Recognition of the UPF0178 protein U473_02870 by a minibinder

The binder covers a largely helical surface of U473_02870, a UPF0178 protein from Bacillota. Nonpolar and aromatic side chains run through this surface, with aspartates and lysines around them. The binder, 92 residues long, meets it with its third and fourth helices. All structures and binding effects described here come from computation, not experiment.

Target sequence: MKILVDADAMPVKKEIVNVAKEFHLPVIMFADTSHLIDDGYSKVITVDKGRDSVDMKLVQYVKANDIVITQDYGVATMVLAKQAFAMHPNGFLFQADNLDQLLFERYLSQKSRRAGIKTSGPKKRSKGANHLFEFEFRKLVQRVYFMIK

Starting binder: DRSVERAPRRVFRVFRRRMGSDADLDREAERIARLLRRLVRRVSDDQQRAVFRIVRIILSILGLLSGASPEERRRVFRIILRLLQRILRRFQ

Modelled complex:
């Protein structure tokens, strides 16, 4: 059991490491060569190609019961197919039966269409989102940790 | 000008190129393409961008299947098919 992180633009790196240290779990962070990570705990794998190269490298490391932190729905789908767990930095678990709801809320709802018309970039991260992630991530780690004992 | 109408054929073509020639895999690719055609027909013009994002996600998944076991590939196809079926129900 290990924790794998798509580390490019990951807002919860500190929270991931805090929980991982608590359970003595290895963390592997995947980033392109333009990204610096040095937290004294995580293993860092740097990839010299763009986003697709980072995603492919991460997916190659996934084993059953690993936990992957990612914002990418394609990576999350591959993680689920490998019988591992995928969690978004907003503190929700990707599941095969909730991908449609997540995509509908993100891309197909009336609210998302209006926001997507265009004036600014991506939605701002909500206040307290890092604390919610840490709480939900700790719960997931506890559950998986005791499930595989 | 519904360029999204080309997406089902594009997904089918990419799928066949990545998976090689196999009758069962061709059947799964056709099922995905058929569901995408139904989705394209149901969405309004202002929803076309959302459909392109869904197609892009499917194409990225297909790009990540390199090295996946046959069992993992089957699970991916079931996830994609279920996803598209559930999205279609939201437009009924």
């Amino acid at each position: 059991m290990k924790i794998l992180v798509d580390a490019d633009a990951m807002p919860v790196k500190k929270e991931i490491v805090n929980v991982a240290k608590e359970f003595h779990l290895p963390v592997i962070m995947f980033a392109d060569t333009s990204h610096l990570i040095d937290d004294g705990y995580s293993k860092v794998i740097t990839v010299d190609k763009g986003r697709d190269s980072v995603d492919m490298k991460l997916v190659q490391y996934v084993k059953a019961n690993d936990i992957v932190i990612t914002q990418d729905y394609g990576v999350a789908t591959m993680v689920l197919a490998k019988q591992a767990f995928a969690m978004h930095p907003n503190g929700f678990l990707f599941q095969a039966d909730n991908l449609d709801q997540l995509l509908f809320e993100r891309y197909l709802s009336q609210k998302s269409r209006r926001a997507g018309i265009k004036t600014s970039g991506p939605k701002k991260r909500s206040k307290g989102a890092n604390h919610l992630f840490e709480f939900e991530f700790r719960k997931l780690v506890q559950r998986v940790y005791f499930m595989i004992k | 000008d519904r360029s999204v109408e080309r997406a089902p054929r594009r997904v089918f073509r990419v799928f066949r190129r990545r998976m090689g020639s196999d009758a069962d895999l061709d059947r799964e690719a056709e099922r995905i393409a058929r569901l995408l055609r139904r989705l394209v027909r149901r969405v309004s013009d202002d929803q076309q961008r959302a459909v392109f994002r869904i197609v892009r996600i499917i194409l990225s998944i297909l790009g990540l299947l390199s090295g996946a076991s046959p069992e993992e590939r089957r699970r991916v196809f079931r996830i994609i098919l279920r996803l598209l079926q559930r999205i279609l129900r939201r437009f009924q």

Each round makes substitutions in the parent, meaning the best design up to that point.

1. G63→R places a long, positively charged side chain in binder helix 3, where the glycine has no steady contact with the target. The substitution renders the binder stickier in the prediction, and the variant becomes the parent. R63 forms a salt bridge with target D55, while binder R75 loses its hydrogen bond to target Q83. The gain probably comes from bringing positive charge to an acidic patch that glycine cannot reach.

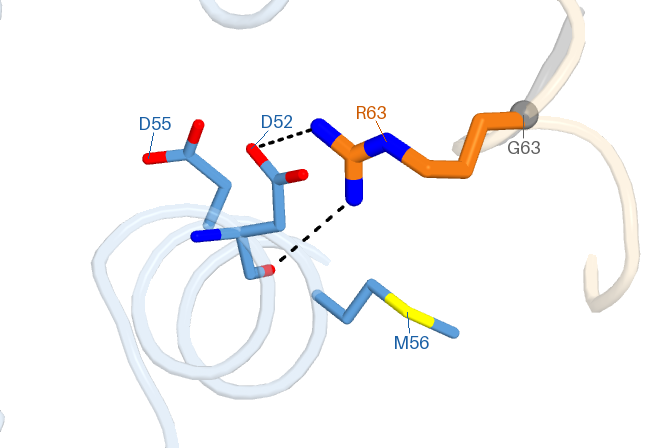
G63→R beside target D52, D55 and M56, with the old residue gray, the new one orange and the target's residues blue. Throughout, dashed lines are the polar contacts of just the one model drawn; the discussion ignores those that don't recur across predictions.

2. L65→M and E72→N are made together. The leucine, in helix 3, rests on target M78, and the glutamate, in helix 4, forms a salt bridge with target K82. When both go into the binder, predicted affinity falls, and the parent stays. M65 still lies against M78, whereas N72 only grazes target A81 and K82. The broken salt bridge is the most visible change, but this pair cannot show which substitution is responsible.

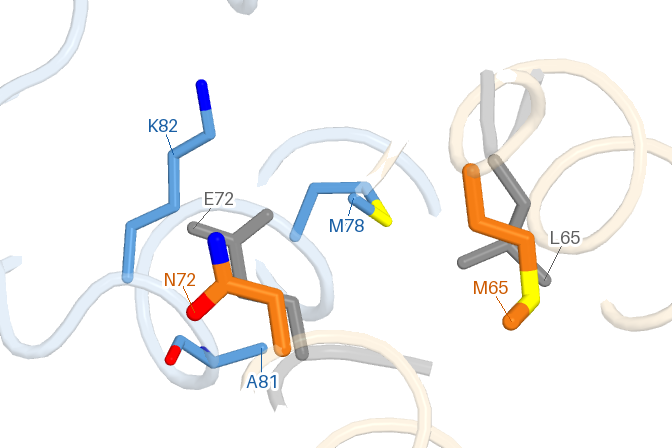
L65→M and E72→N near target M78, A81 and K82.

3. L83→Y replaces a helix 4 leucine that nestles against target L99, D100 and L103. For modelled binding the substitution is detrimental, and it is dropped. The tyrosine scarcely reaches D100 and leaves both target leucines. Its long, rigid ring probably cannot settle into a space that suits a more compact side chain.

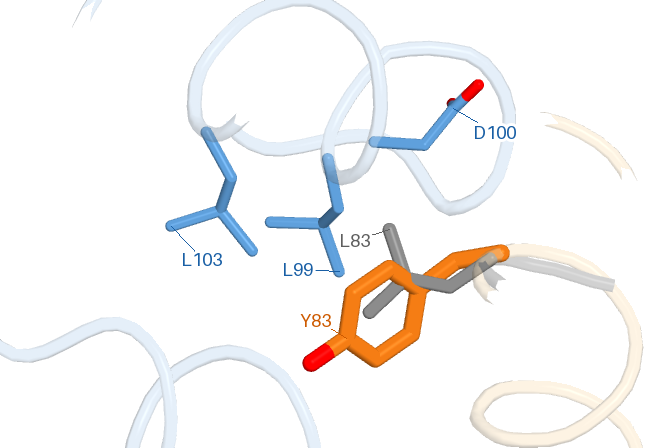
L83→Y with target L99, D100 and L103.

4. I87→Y lies one turn further along helix 4, where the isoleucine leans on target D100. The computation places this variant below the parent, which is retained. Y87 keeps that contact, adds one with target F104 and hydrogen bonds to the F104 backbone. However, binder A50 and F91 come away from target L108, and binder R53 from target Y107. The ring appears to make its local contacts at the expense of the fit nearby.

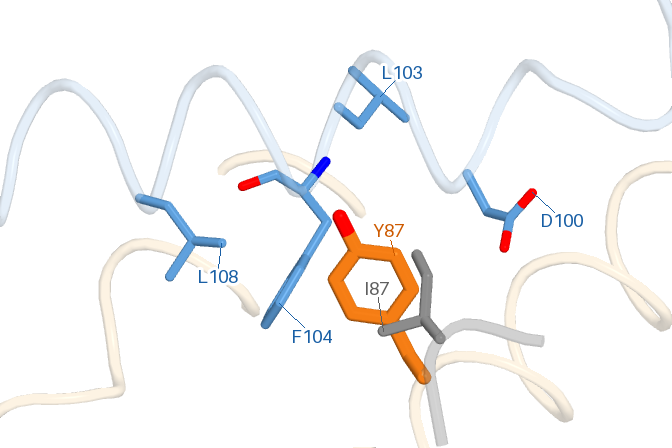
I87→Y among target D100, L103, F104 and L108.

5. The binder is altered in helix 3 by I57→Y and S60→K. The isoleucine sits against target Y73 and L103, and the serine just brushes target D72. The predicted grip tightens, and both substitutions are carried forward. Y57 keeps the old contacts, extends to target G74 and T77, and hydrogen bonds to T77. K60 forms salt bridges with target D52, D55 and D72, while binder R63 gives up its bridge to D55. Fuller packing and a positive charge among the aspartates are both plausible contributors.

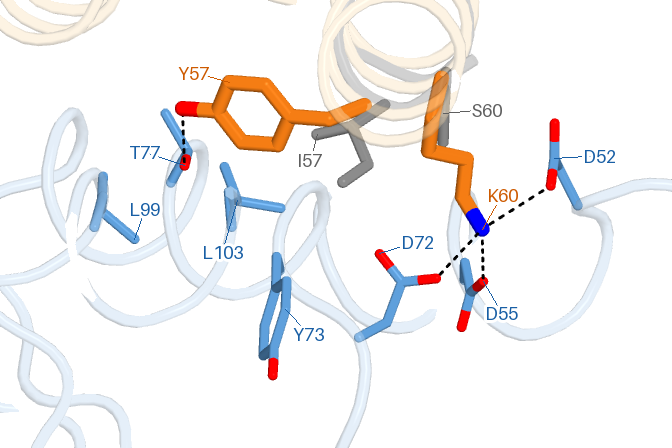
I57→Y and S60→K with target D52, D55, D72, Y73, T77 and L103.

6. Y57→W is paired with L83→T. The tyrosine contacts target Y73, G74, T77 and L103, and the leucine contacts target L99, D100 and L103. With these substitutions, binding is likely to be better, and the variant takes over as parent. W57 lies against Y73 and L103, with hydrogen bonds to T77 and the Y73 backbone. T83 retains L99 and D100 but releases L103. The broad indole may fit this site more closely, and the small threonine may leave it room, though their effects are not separated.

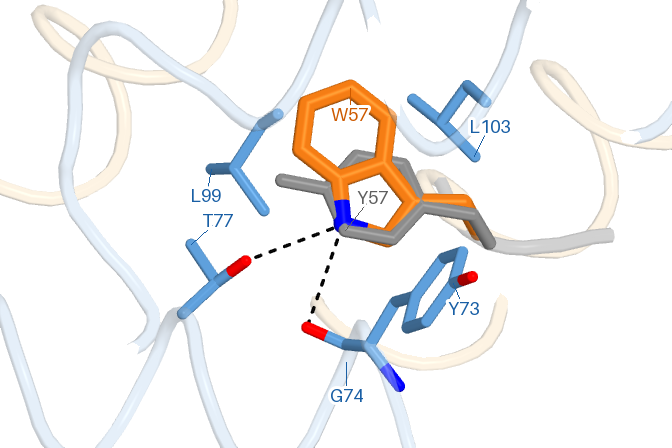
Y57→W beside target Y73, G74, T77, L99 and L103.

7. R53→W and V76→W put a tryptophan on each contacting helix. The arginine lies along target L103 and Y107 and hydrogen bonds to the L103 backbone, while the valine touches target A81. The pair makes the modelled binder far less sticky and is discarded. W53 shifts to target R106 and Q110, and W76 hardly meets target M78 and A81. Binder W57 loses its hydrogen bond to the target Y73 backbone, I79 leaves target T77, and R49 approaches the like charge of target R114. One or both bulky rings probably disturb the seating of the helices.

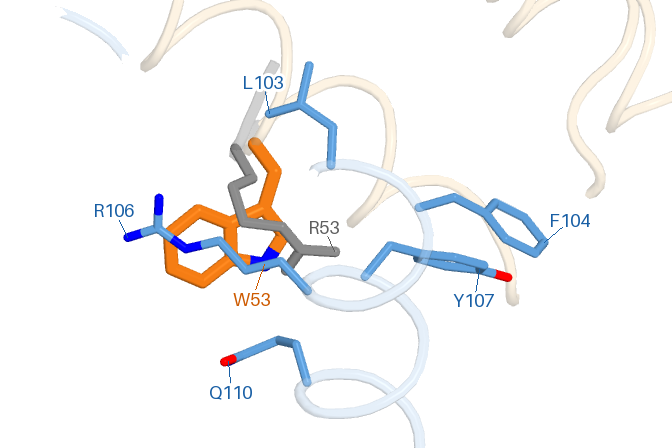
R53→W with target L103, F104, R106, Y107 and Q110.

8. I61→Q and L65→I change adjacent turns of helix 3, where the isoleucine covers target G74 and T77 and the leucine touches target M78. With both in place, computed affinity drops, so the parent stands. The new residues keep these contacts, and Q61 adds a hydrogen bond to the G74 backbone, but binder W57 loses its own to the target Y73 backbone. Burying a polar amide may cost more than the new bond returns, although I65 could share the blame.

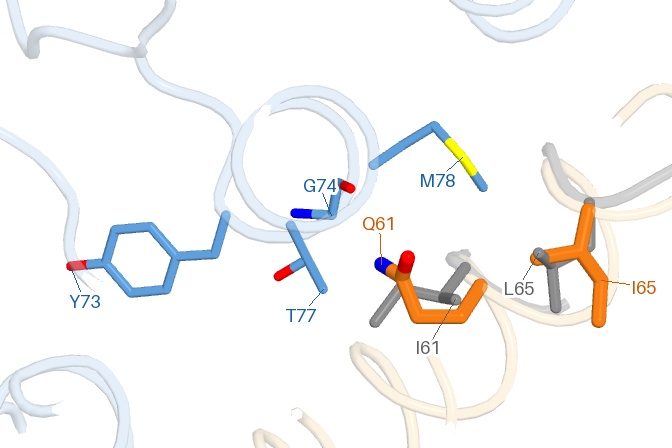
I61→Q and L65→I against target Y73, G74, T77 and M78.

9. L65→S and I87→A shrink the side chains that meet target M78 and D100, respectively. For predicted binding the pair is roughly neutral, and it is not kept. S65 still touches M78, while A87 makes only glancing contact with D100. Binder L64 gains a contact with target V59, and W57 packs against target T77. Neither substituted position seems to need its bulk, unless these adjustments compensate.

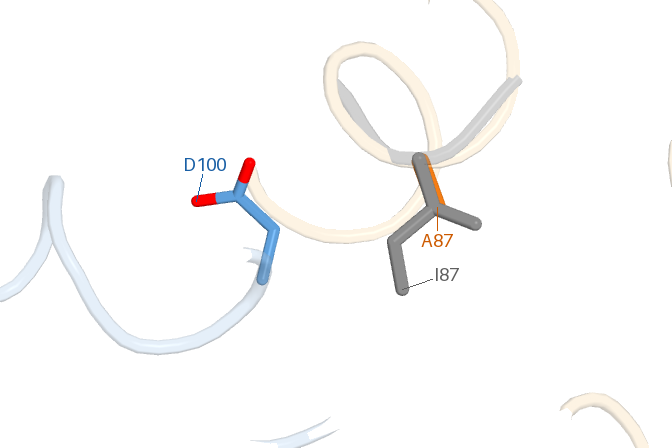
I87→A next to target D100.

10. E72→A removes the helix 4 carboxylate that pairs with target K82. The variant comes out about level with the parent in the calculation, and the glutamate stays. A72 barely reaches target A81, and the salt bridge is gone. That bridge evidently adds little, perhaps because water competes for both charges. Its loss alone is therefore an unlikely explanation for round 2.

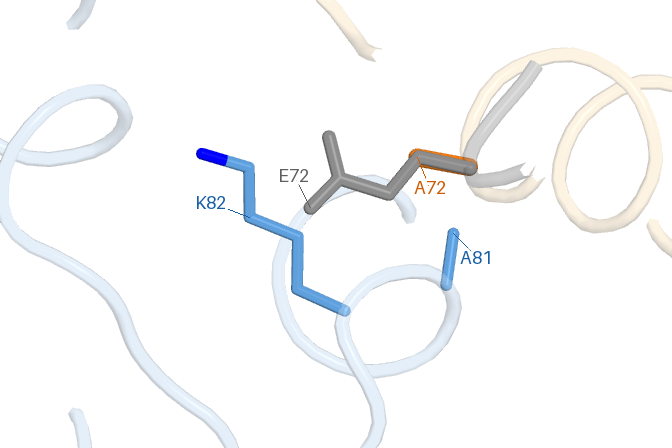
E72→A near target A81 and K82.

11. The binder receives I54→Y, at a helix 3 residue that skims target L103, and I79→M, at a helix 4 residue resting on target T77. Its modelled grip remains much as it was, and neither substitution is adopted. Y54 packs against L103, and M79 spreads over target T77, L80, A81 and A96. Meanwhile, binder R53 loses its hydrogen bond to the L103 backbone, and R49 nears positively charged target R114. These changes may cancel the added packing.

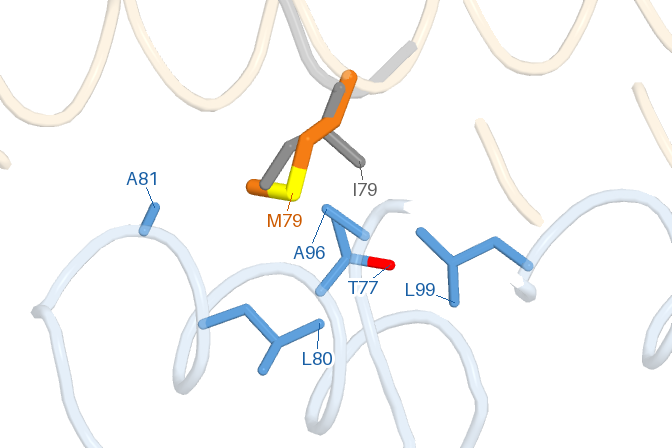
I79→M with target T77, L80, A81, A96 and L99.

12. R49→T shortens a helix 3 side chain that only brushes target Q110. If it is made, binding is expected to be comparable, so the parent is unchanged. T49 has no lasting contact with the target. The arginine apparently has little to lose at this edge of the interface.

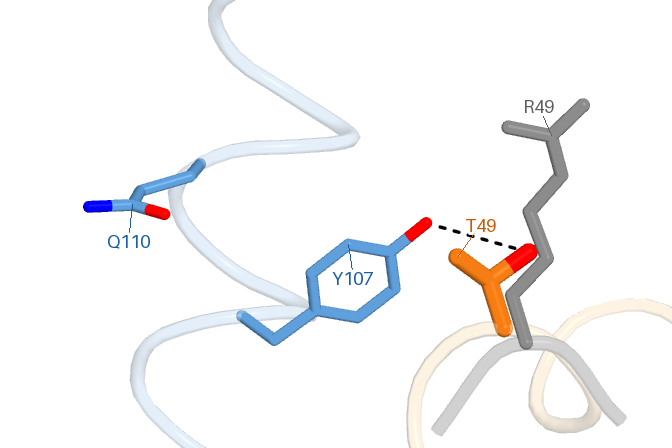
R49→T near target Y107 and Q110.

13. D46→N accompanies R75→E. The backbone of binder D46 hydrogen bonds to target Y107, while binder R75 touches target A81 and Q83 and hydrogen bonds to the A81 backbone. The pair leaves the binder no more or less sticky in the prediction and is set aside. N46 makes no steady contact, and E75 keeps only the packing on A81. Tolerance of the lost bonds, and even of a charge reversal, suggests that these peripheral interactions are weak.

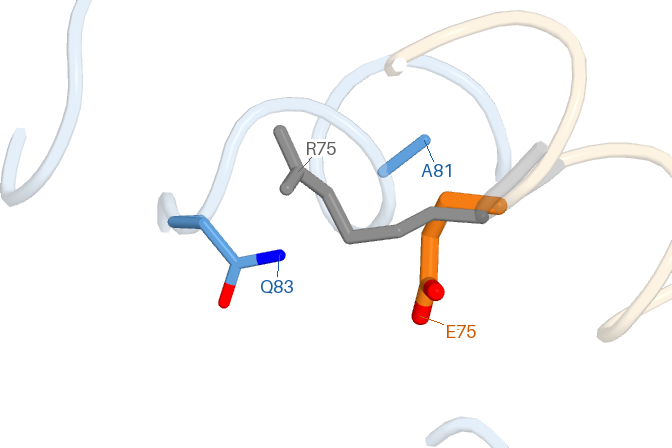
R75→E beside target A81 and Q83.

14. I61→K and E72→K replace the isoleucine over target G74 and T77 and the glutamate paired with target K82. When both lysines are introduced, predicted affinity falls sharply, and the parent is kept. The model finds no reliable arrangement of the complex, so new contacts cannot be described. In the parent's arrangement, K61 would probably bury a charge against an uncharged surface, and K72 would face a like charge. Either could contribute, though round 8 also casts suspicion on polarity at position 61.

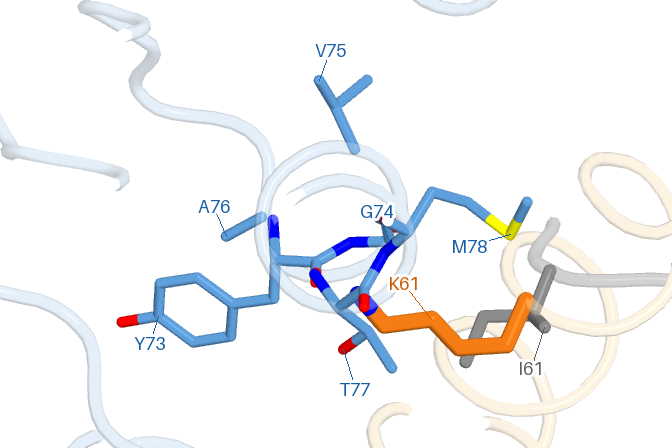
I61→K, laid onto the parent's pose, with target Y73, G74, V75, A76, T77 and M78.

15. D46→W puts a large aromatic group at the helix 3 position whose backbone bonds to target Y107. The computed effect on binding is neutral, and the substitution is not retained. W46 lies against target Y107, S109 and R113, and binder Q47 hydrogen bonds to the Y107 backbone, while binder R90 moves from target F104 to L108. The added contacts do not explain the unchanged result, though packing at an exposed rim may be worth little.

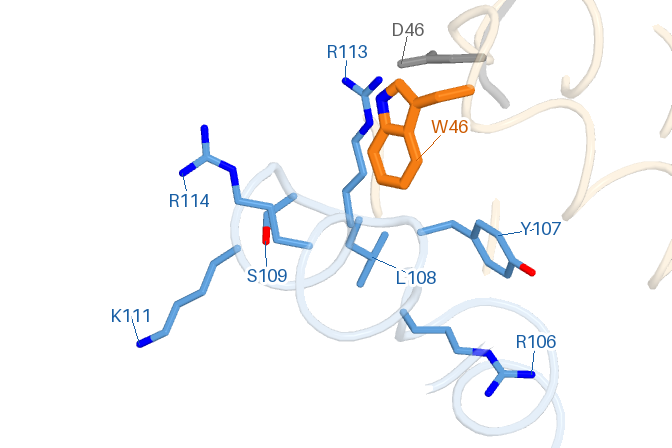
D46→W among target R106, Y107, L108, S109 and R113.

The best design is the parent established in round 6. It differs from the start by I57→W, S60→K, G63→R and L83→T, and its predicted binding is far better, with a confidently modelled interface.

Final binder: DRSVERAPRRVFRVFRRRMGSDADLDREAERIARLLRRLVRRVSDDQQRAVFRIVRWILKILRLLSGASPEERRRVFRIILRTLQRILRRFQ

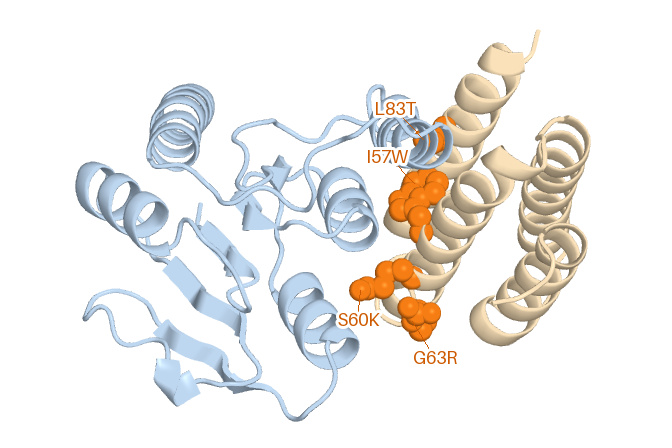
The final complex, with the target pale blue, the binder pale orange and the side chains that differ from the start as orange spheres.

The predictions favor a binder that matches both the acidic and the nonpolar parts of this surface. Positive side chains at binder positions 60 and 63 meet the target's aspartates: in the final model, K60 pairs with D52, D55 and D72, and R63 with D52. Position 57 suits an aromatic residue that lies against target Y73 and L103 and hydrogen bonds to T77. Position 61 appears best left nonpolar, and position 83 compact. Binder L64, on target M56, V75 and M78, and binder R86 and R90, paired with target D100, complete the main contacts, although none of these is tested by substitution.

The predictions disfavor tyrosine at binder positions 83 or 87, tryptophans at 53 and 76 together, and the combinations that put glutamine or lysine at 61. Positions 46, 49, 72 and 75 tolerate some changes without gain. Extra contacts alone do not improve predicted binding, and they seem most useful when they leave the surrounding fit largely intact.